Changes to a nanobody directed against a Solanum Ninja-family protein

The target was a Ninja-family protein from Solanum, possibly a single domain of it. The site examined comprised part of a helix, several strands and adjoining loops.

Target sequence: MVTIRFFKFLKITNEKSRVLSGESAKEVGEKLRNFLHTMPCVFYDGPNGKKTKGYLLYSSVRREDLKIVCSCHASFLTPTEFVKHGGGGDVENPLKHIDIVLA

Starting binder, a 121-residue nanobody (VHH): EVQLVESGGGLVQPGGSLTLSCAASGSISSMNLMAWYRQAPGKKRELVAGIFSNGREFYMDSVKGRFTISRDNAKNSVYLQMNSLRAEDTAVYYCTAIKDGGSPFSQRFYWGQGTLVTVSS

Residues were numbered sequentially along each chain, not by an antibody scheme. All structures were computer models, and effects on binding were predicted from them rather than measured. Each mutant was made from and compared with the current lead. Initially this was the starting nanobody, which could not be placed reliably on the target.

Mutant 1. Ile98→Leu and Gln107→Met were made together in the binder's CDR3, where neither original residue had assignable contacts. The mutant was predicted to bind worse. Its placement also remained uncertain, so contacts offered no explanation.

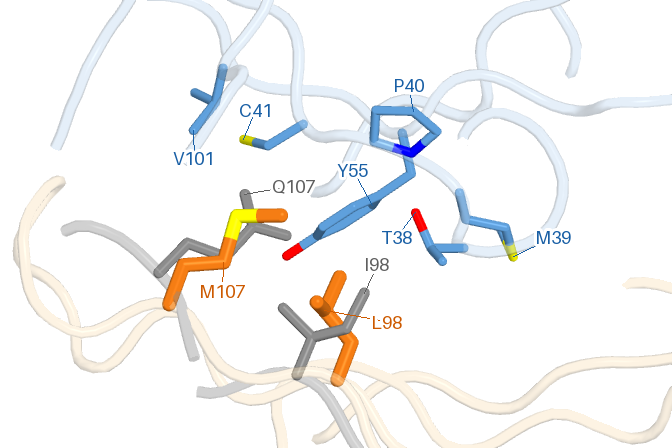
Ile98→Leu and Gln107→Met (old side chains gray, new ones orange), with target residues including Met39, Tyr55 and Val101 (blue). These views use one predicted model apiece and draw its polar contacts as dashes; the discussion ignores those that don't recur across predictions.

Mutant 2. Gln107→Met was made alone, replacing a polar amide of unknown contacts with a hydrophobic thioether. The calculation disfavored it. No dependable binding geometry emerged to show why.

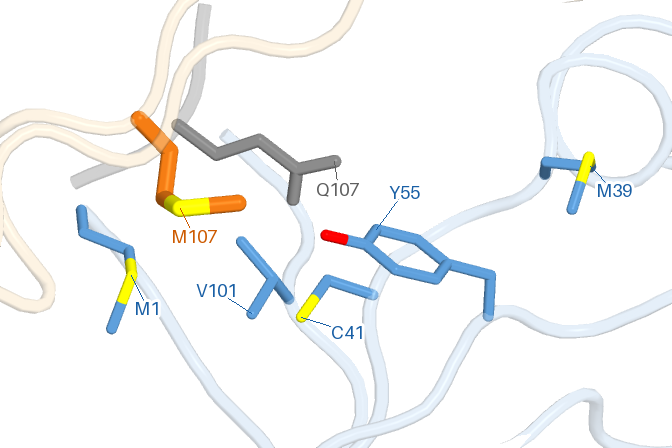
Gln107→Met, with target Met39, Cys41, Tyr55 and Val101.

Mutant 3. Phe58→Leu exchanged a CDR2 aromatic ring, whose partners were undefined, for a smaller aliphatic group. Binding was predicted to be worse. The complex was too uncertain to tie this to any lost contact.

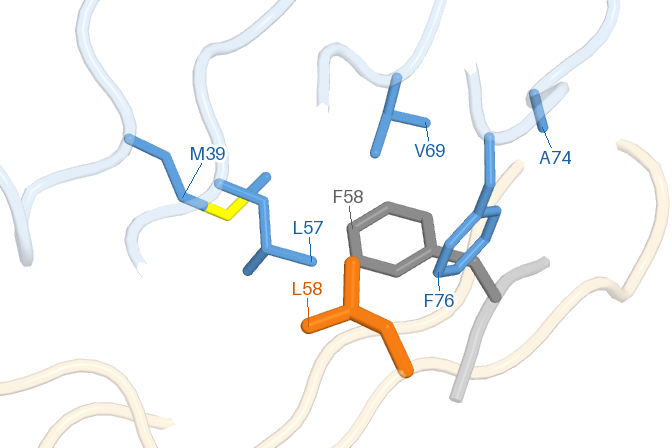
Phe58→Leu, with target Met39, Val69, Ala74 and Phe76.

Mutant 4. Phe58→Tyr added a hydroxyl to the same ring, again with no established contacts beforehand. This change was disfavored by the calculation. The nanobody still lacked a settled orientation, leaving the cause unknown.

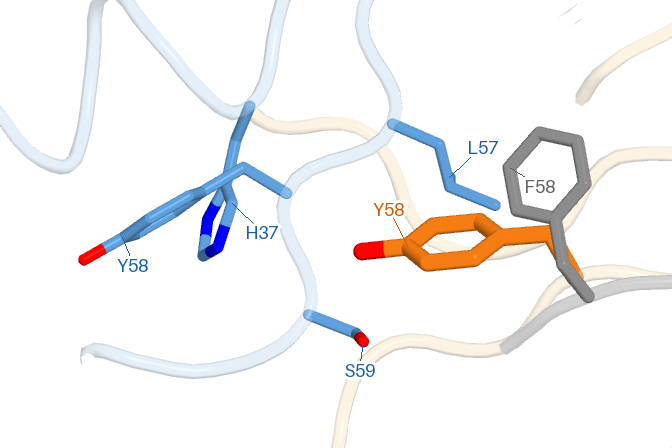
Phe58→Tyr, with the old binder superimposed on the new pose and target His37, Leu57, Tyr58 and Ser59 shown.

Mutant 5. Phe52→Glu put a carboxylate in place of another CDR2 ring with no defined partners. The mutant was predicted to bind worse and could not be positioned reliably. Loss of hydrophobic surface was a possible reason, but no contacts were available to support it.

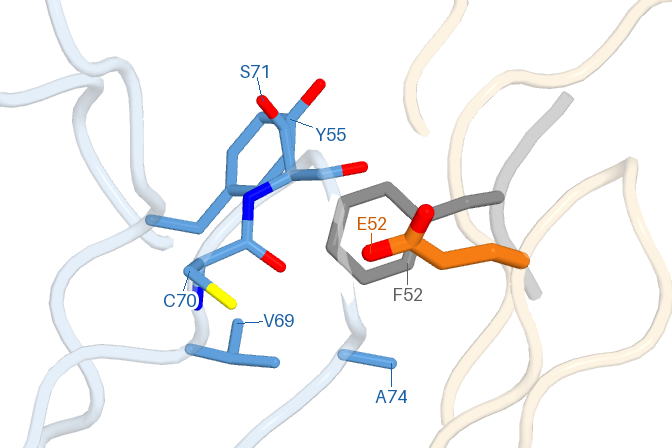
Phe52→Glu, with target Tyr55, Val69, Cys70, Ser71 and Ala74.

Mutant 6. Asn32→Asp converted a neutral CDR1 amide, whose contacts were unresolved, into a carboxylate of nearly the same shape. This mutant was predicted to bind far better and became the current lead. The nanobody now adopted a well-defined position, with its Asp32 forming a salt bridge to target Lys53. Because size hardly changed, the new charge probably supplied the anchor.

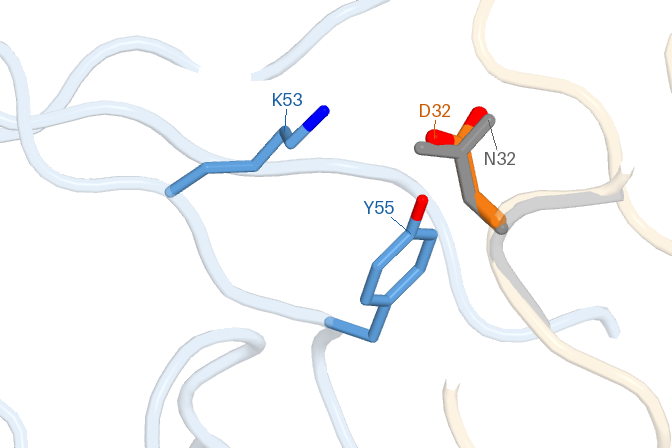
Asn32→Asp, with target Lys53 and Tyr55.

Mutant 7. Ile98→Leu moved the branch point of a CDR3 side chain that rested against target Met39. The calculation disfavored the change. Leu98 lay against target Tyr55 instead, while binder Leu33 lost contact with that ring and binder Arg108 lost a hydrogen bond to the target Met39 backbone. Framework Lys44 also came close to the like-charged target Arg33. A small difference in shape thus appeared to disturb the wider fit.

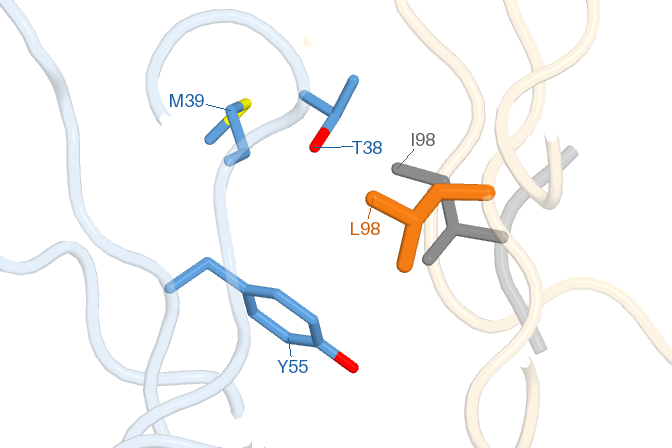
Ile98→Leu, with target Thr38, Met39 and Tyr55.

Mutant 8. Phe58→Tyr was repeated with Asp32 present, where the binder's phenylalanine sat against target Val69, Ala74 and Phe76. The mutant was predicted to bind far worse. It no longer had a reliable placement. This nonpolar patch probably accommodated a hydroxyl poorly, since burying one without a hydrogen-bond partner is costly.

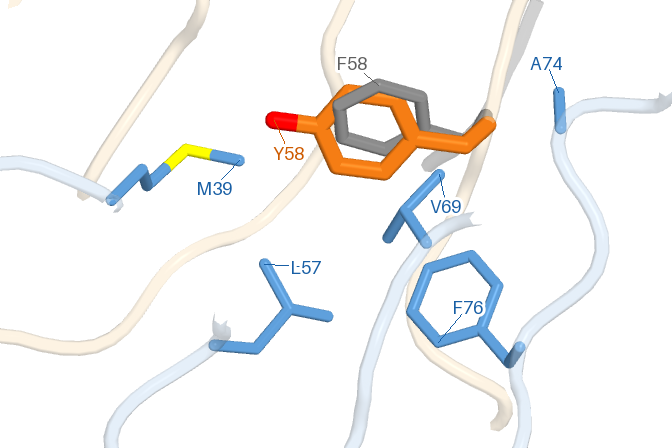
Phe58→Tyr, with target Met39, Leu57, Val69, Ala74 and Phe76.

Mutant 9. Glu57→Pro in CDR2 was combined with Ser106→Asn in CDR3. Glu57 only grazed target Ala74, and Ser106 had no persistent partner. The pair was favored by the calculation, and both changes entered the current lead. Neither new residue engaged the target more than its predecessor. However, binder Arg56 gained a hydrogen bond to the target Cys72 backbone, and binder Asp32 and Ile98 settled against target Tyr55. The benefit was probably indirect, perhaps through proline restricting CDR2, although neither change was tested alone.

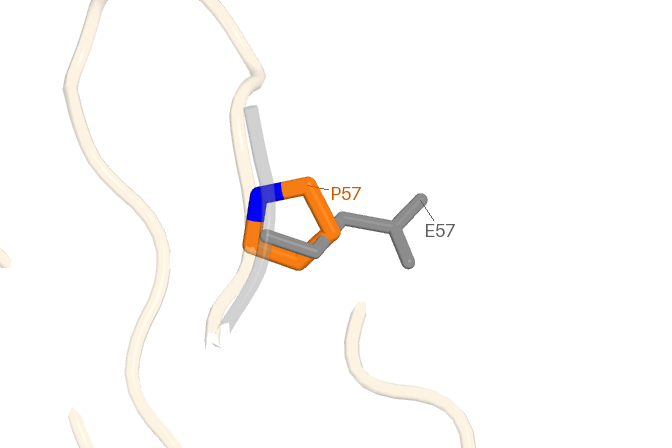
Glu57→Pro, with no target residue near enough to be drawn.

Mutant 10. Asp32→Thr removed the CDR1 carboxylate, which paired with target Lys53 and also touched and hydrogen-bonded to target Tyr55. Predicted binding was worse. Thr32 stayed against Tyr55 but made neither polar interaction. In CDR2, Phe52 lost contact with target Cys70, and Asn54 lost its hydrogen bond to the target Ser71 backbone. As with the original asparagine, a neutral polar group seemed unable to stand in for the charge.

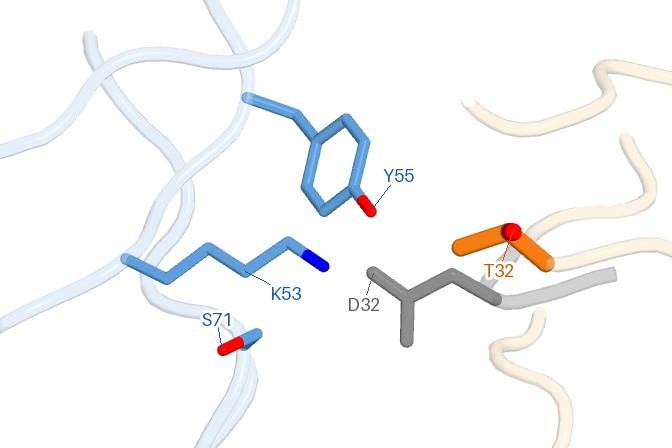
Asp32→Thr, with target Lys53, Tyr55 and Ser71.

Mutant 11. Asn54→Gln lengthened the CDR2 side chain that hydrogen-bonded to the backbone of target Ser71. It was disfavored by the calculation. Gln54 kept that bond, but binder Asp32 no longer lay closely against target Tyr55. The extra methylene may have shifted the neighboring loops, though the contacts explained little.

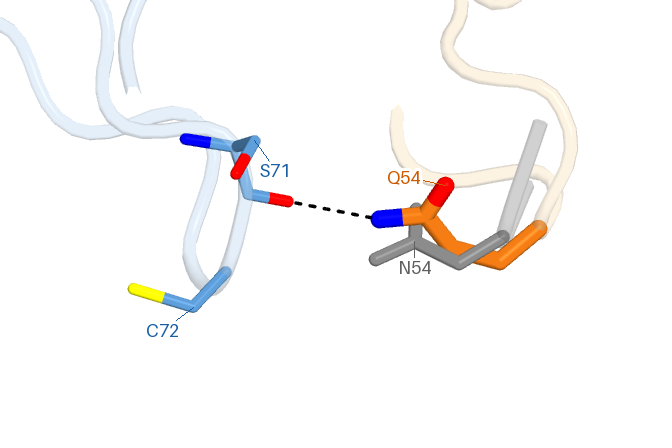
Asn54→Gln, with target Ser71 and Cys72.

Mutant 12. Arg56→Val in CDR2 was paired with Asp100→Gly in CDR3. Arg56 hydrogen-bonded to the target Cys72 backbone and leaned on target His73, while Asp100 formed a salt bridge with target Lys53. The mutant was predicted to bind far worse. Those interactions disappeared: Val56 met target Ala74, Gly100 merely brushed target Tyr55, and binder Phe52 lost contact with target Cys70. The missing salt bridge, a more flexible CDR3 and altered CDR2 packing could each have contributed.

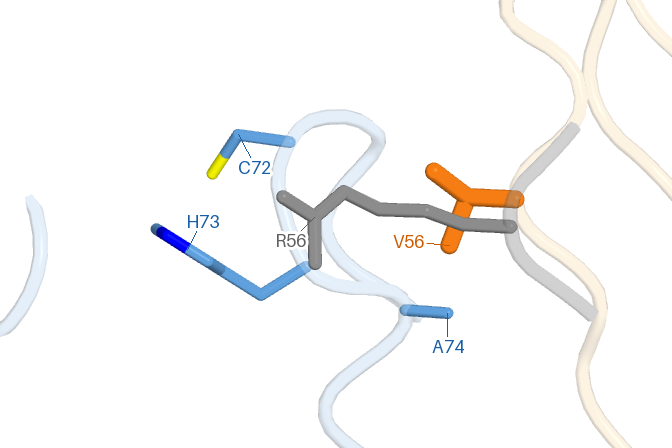
Arg56→Val, with target Cys72, His73 and Ala74.

Mutant 13. Arg56→Leu alone replaced the arginine that engaged target Cys72 and His73. Predicted binding was essentially unchanged, and the current lead kept Arg56. Leu56 preserved the His73 contact without the backbone hydrogen bond, suggesting that this bond was dispensable. The preceding mutant's decline therefore more likely arose from Asp100→Gly or from valine failing to reach His73.

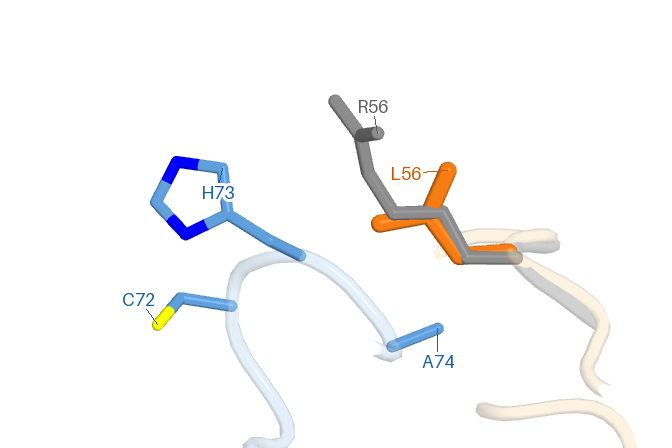
Arg56→Leu, with target Cys72, His73 and Ala74.

Mutant 14. Ile98→Arg introduced a long, positively charged side chain where isoleucine contacted target Met39 and Tyr55. The mutant was predicted to bind better and became the current lead. Arg98 retained both contacts and added hydrogen bonds to the backbone of target Thr38 and Met39. Farther along CDR3, Pro104, Phe105 and Asn106 gained contacts with target Thr38, Phe35 and Ala103, respectively. Arginine's aliphatic stem probably maintained the packing while its guanidinium group reached backbone carbonyls, helping to seat the loop.

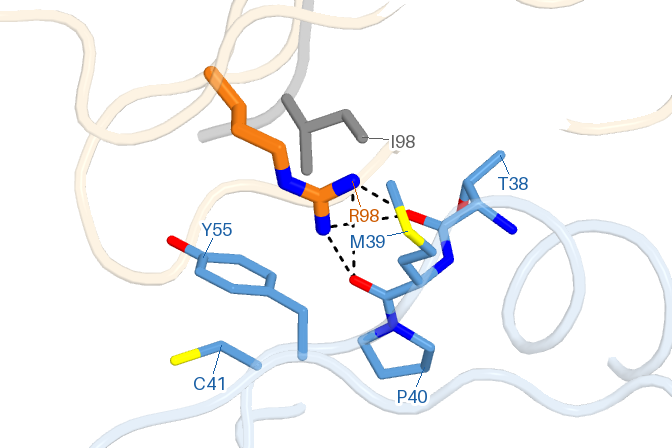
Ile98→Arg, with target Thr38, Met39, Pro40, Cys41 and Tyr55.

Mutant 15. Asp32→Leu and Arg98→Leu made two charged binder positions hydrophobic. Asp32 had engaged target Lys53 and Tyr55, and Arg98 had engaged target Thr38, Met39 and Tyr55. The calculation strongly disfavored the combination. No trustworthy placement remained, plausibly because leucine could supply neither the salt bridge nor the hydrogen bonds. The share due to each change was not resolved by this mutant.

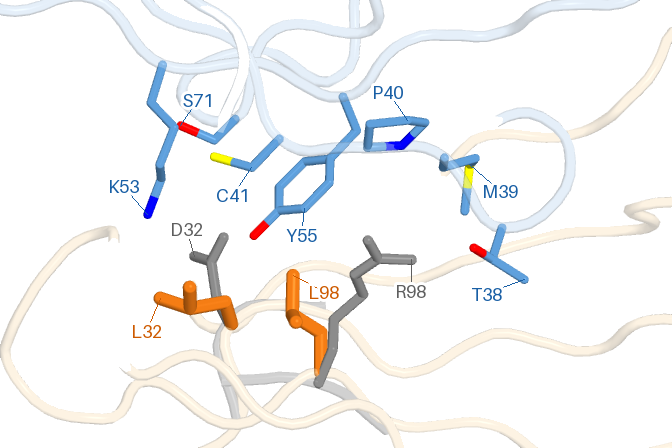
Asp32→Leu and Arg98→Leu, with the mutant superimposed on the earlier design's pose and target Thr38, Met39, Lys53 and Tyr55 shown.

Mutant 16. Arg98→Leu was made alone, removing the side chain that bonded to the target Thr38 and Met39 backbone and lay against Met39 and Tyr55. Binding was predicted to be far worse. Leu98 touched only Tyr55, and binder Pro104, Phe105 and Asn106 lost their contacts with target Thr38, Phe35 and Ala103. This supported a role for arginine in holding CDR3 against the target. A defined placement survived here, suggesting that its loss in the preceding mutant also depended on replacing Asp32.

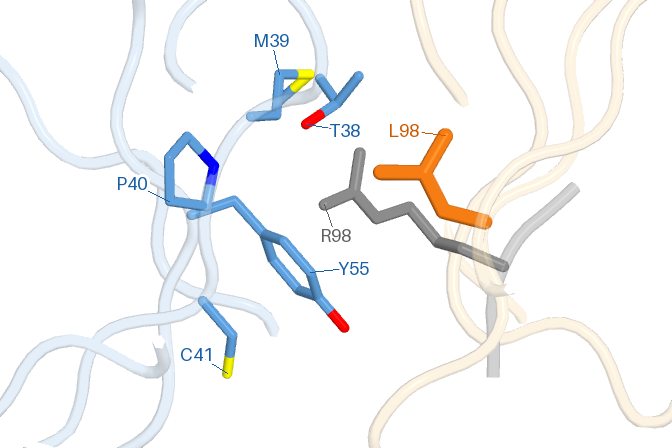
Arg98→Leu, with target Thr38, Met39, Pro40, Cys41 and Tyr55.

The best design overall was mutant 14, which carried Asn32→Asp, Glu57→Pro, Ile98→Arg and Ser106→Asn. It was predicted to bind far better than the starting nanobody, and its interface was modelled with confidence.

Final sequence: EVQLVESGGGLVQPGGSLTLSCAASGSISSMDLMAWYRQAPGKKRELVAGIFSNGRPFYMDSVKGRFTISRDNAKNSVYLQMNSLRAEDTAVYYCTARKDGGSPFNQRFYWGQGTLVTVSS

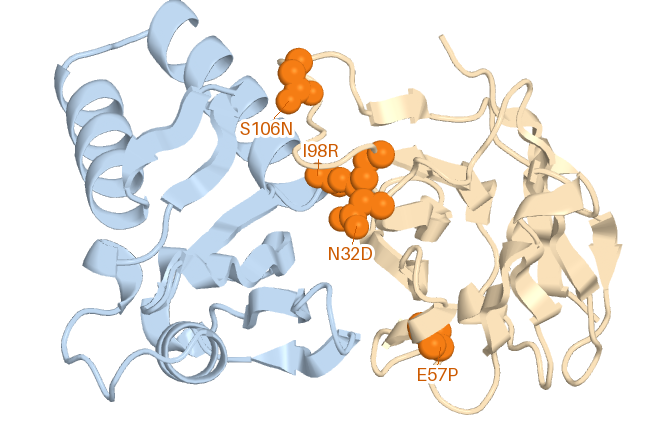
The whole final complex, with the target pale blue, the binder pale orange and side chains that differ from the start as orange spheres.

The predictions favored a binder that offered negative charge to target Lys53, through Asp32 and probably Asp100, which was never changed alone. At binder position 98 they favored arginine, which could both cover target Met39 and Tyr55 and hydrogen-bond to the nearby backbone. With it in place, binder residues 103 to 106 lay across target Phe35, Thr38, Leu102 and Ala103.

In CDR2, the calculations preferred phenylalanine at positions 52 and 58, against the largely hydrophobic surface around target Val69 and Ala74, and the short amide of Asn54 beside the target Ser71 backbone. Binder position 56 accepted arginine or leucine, both of which reached target His73, and Pro57 and Asn106 were favored as a pair. The changes to avoid, according to the predictions, were a neutral residue at binder position 32, leucine at 98, glutamate at 52, glutamine at 54, leucine or tyrosine at 58, methionine at 107, and valine at 56 combined with glycine at 100.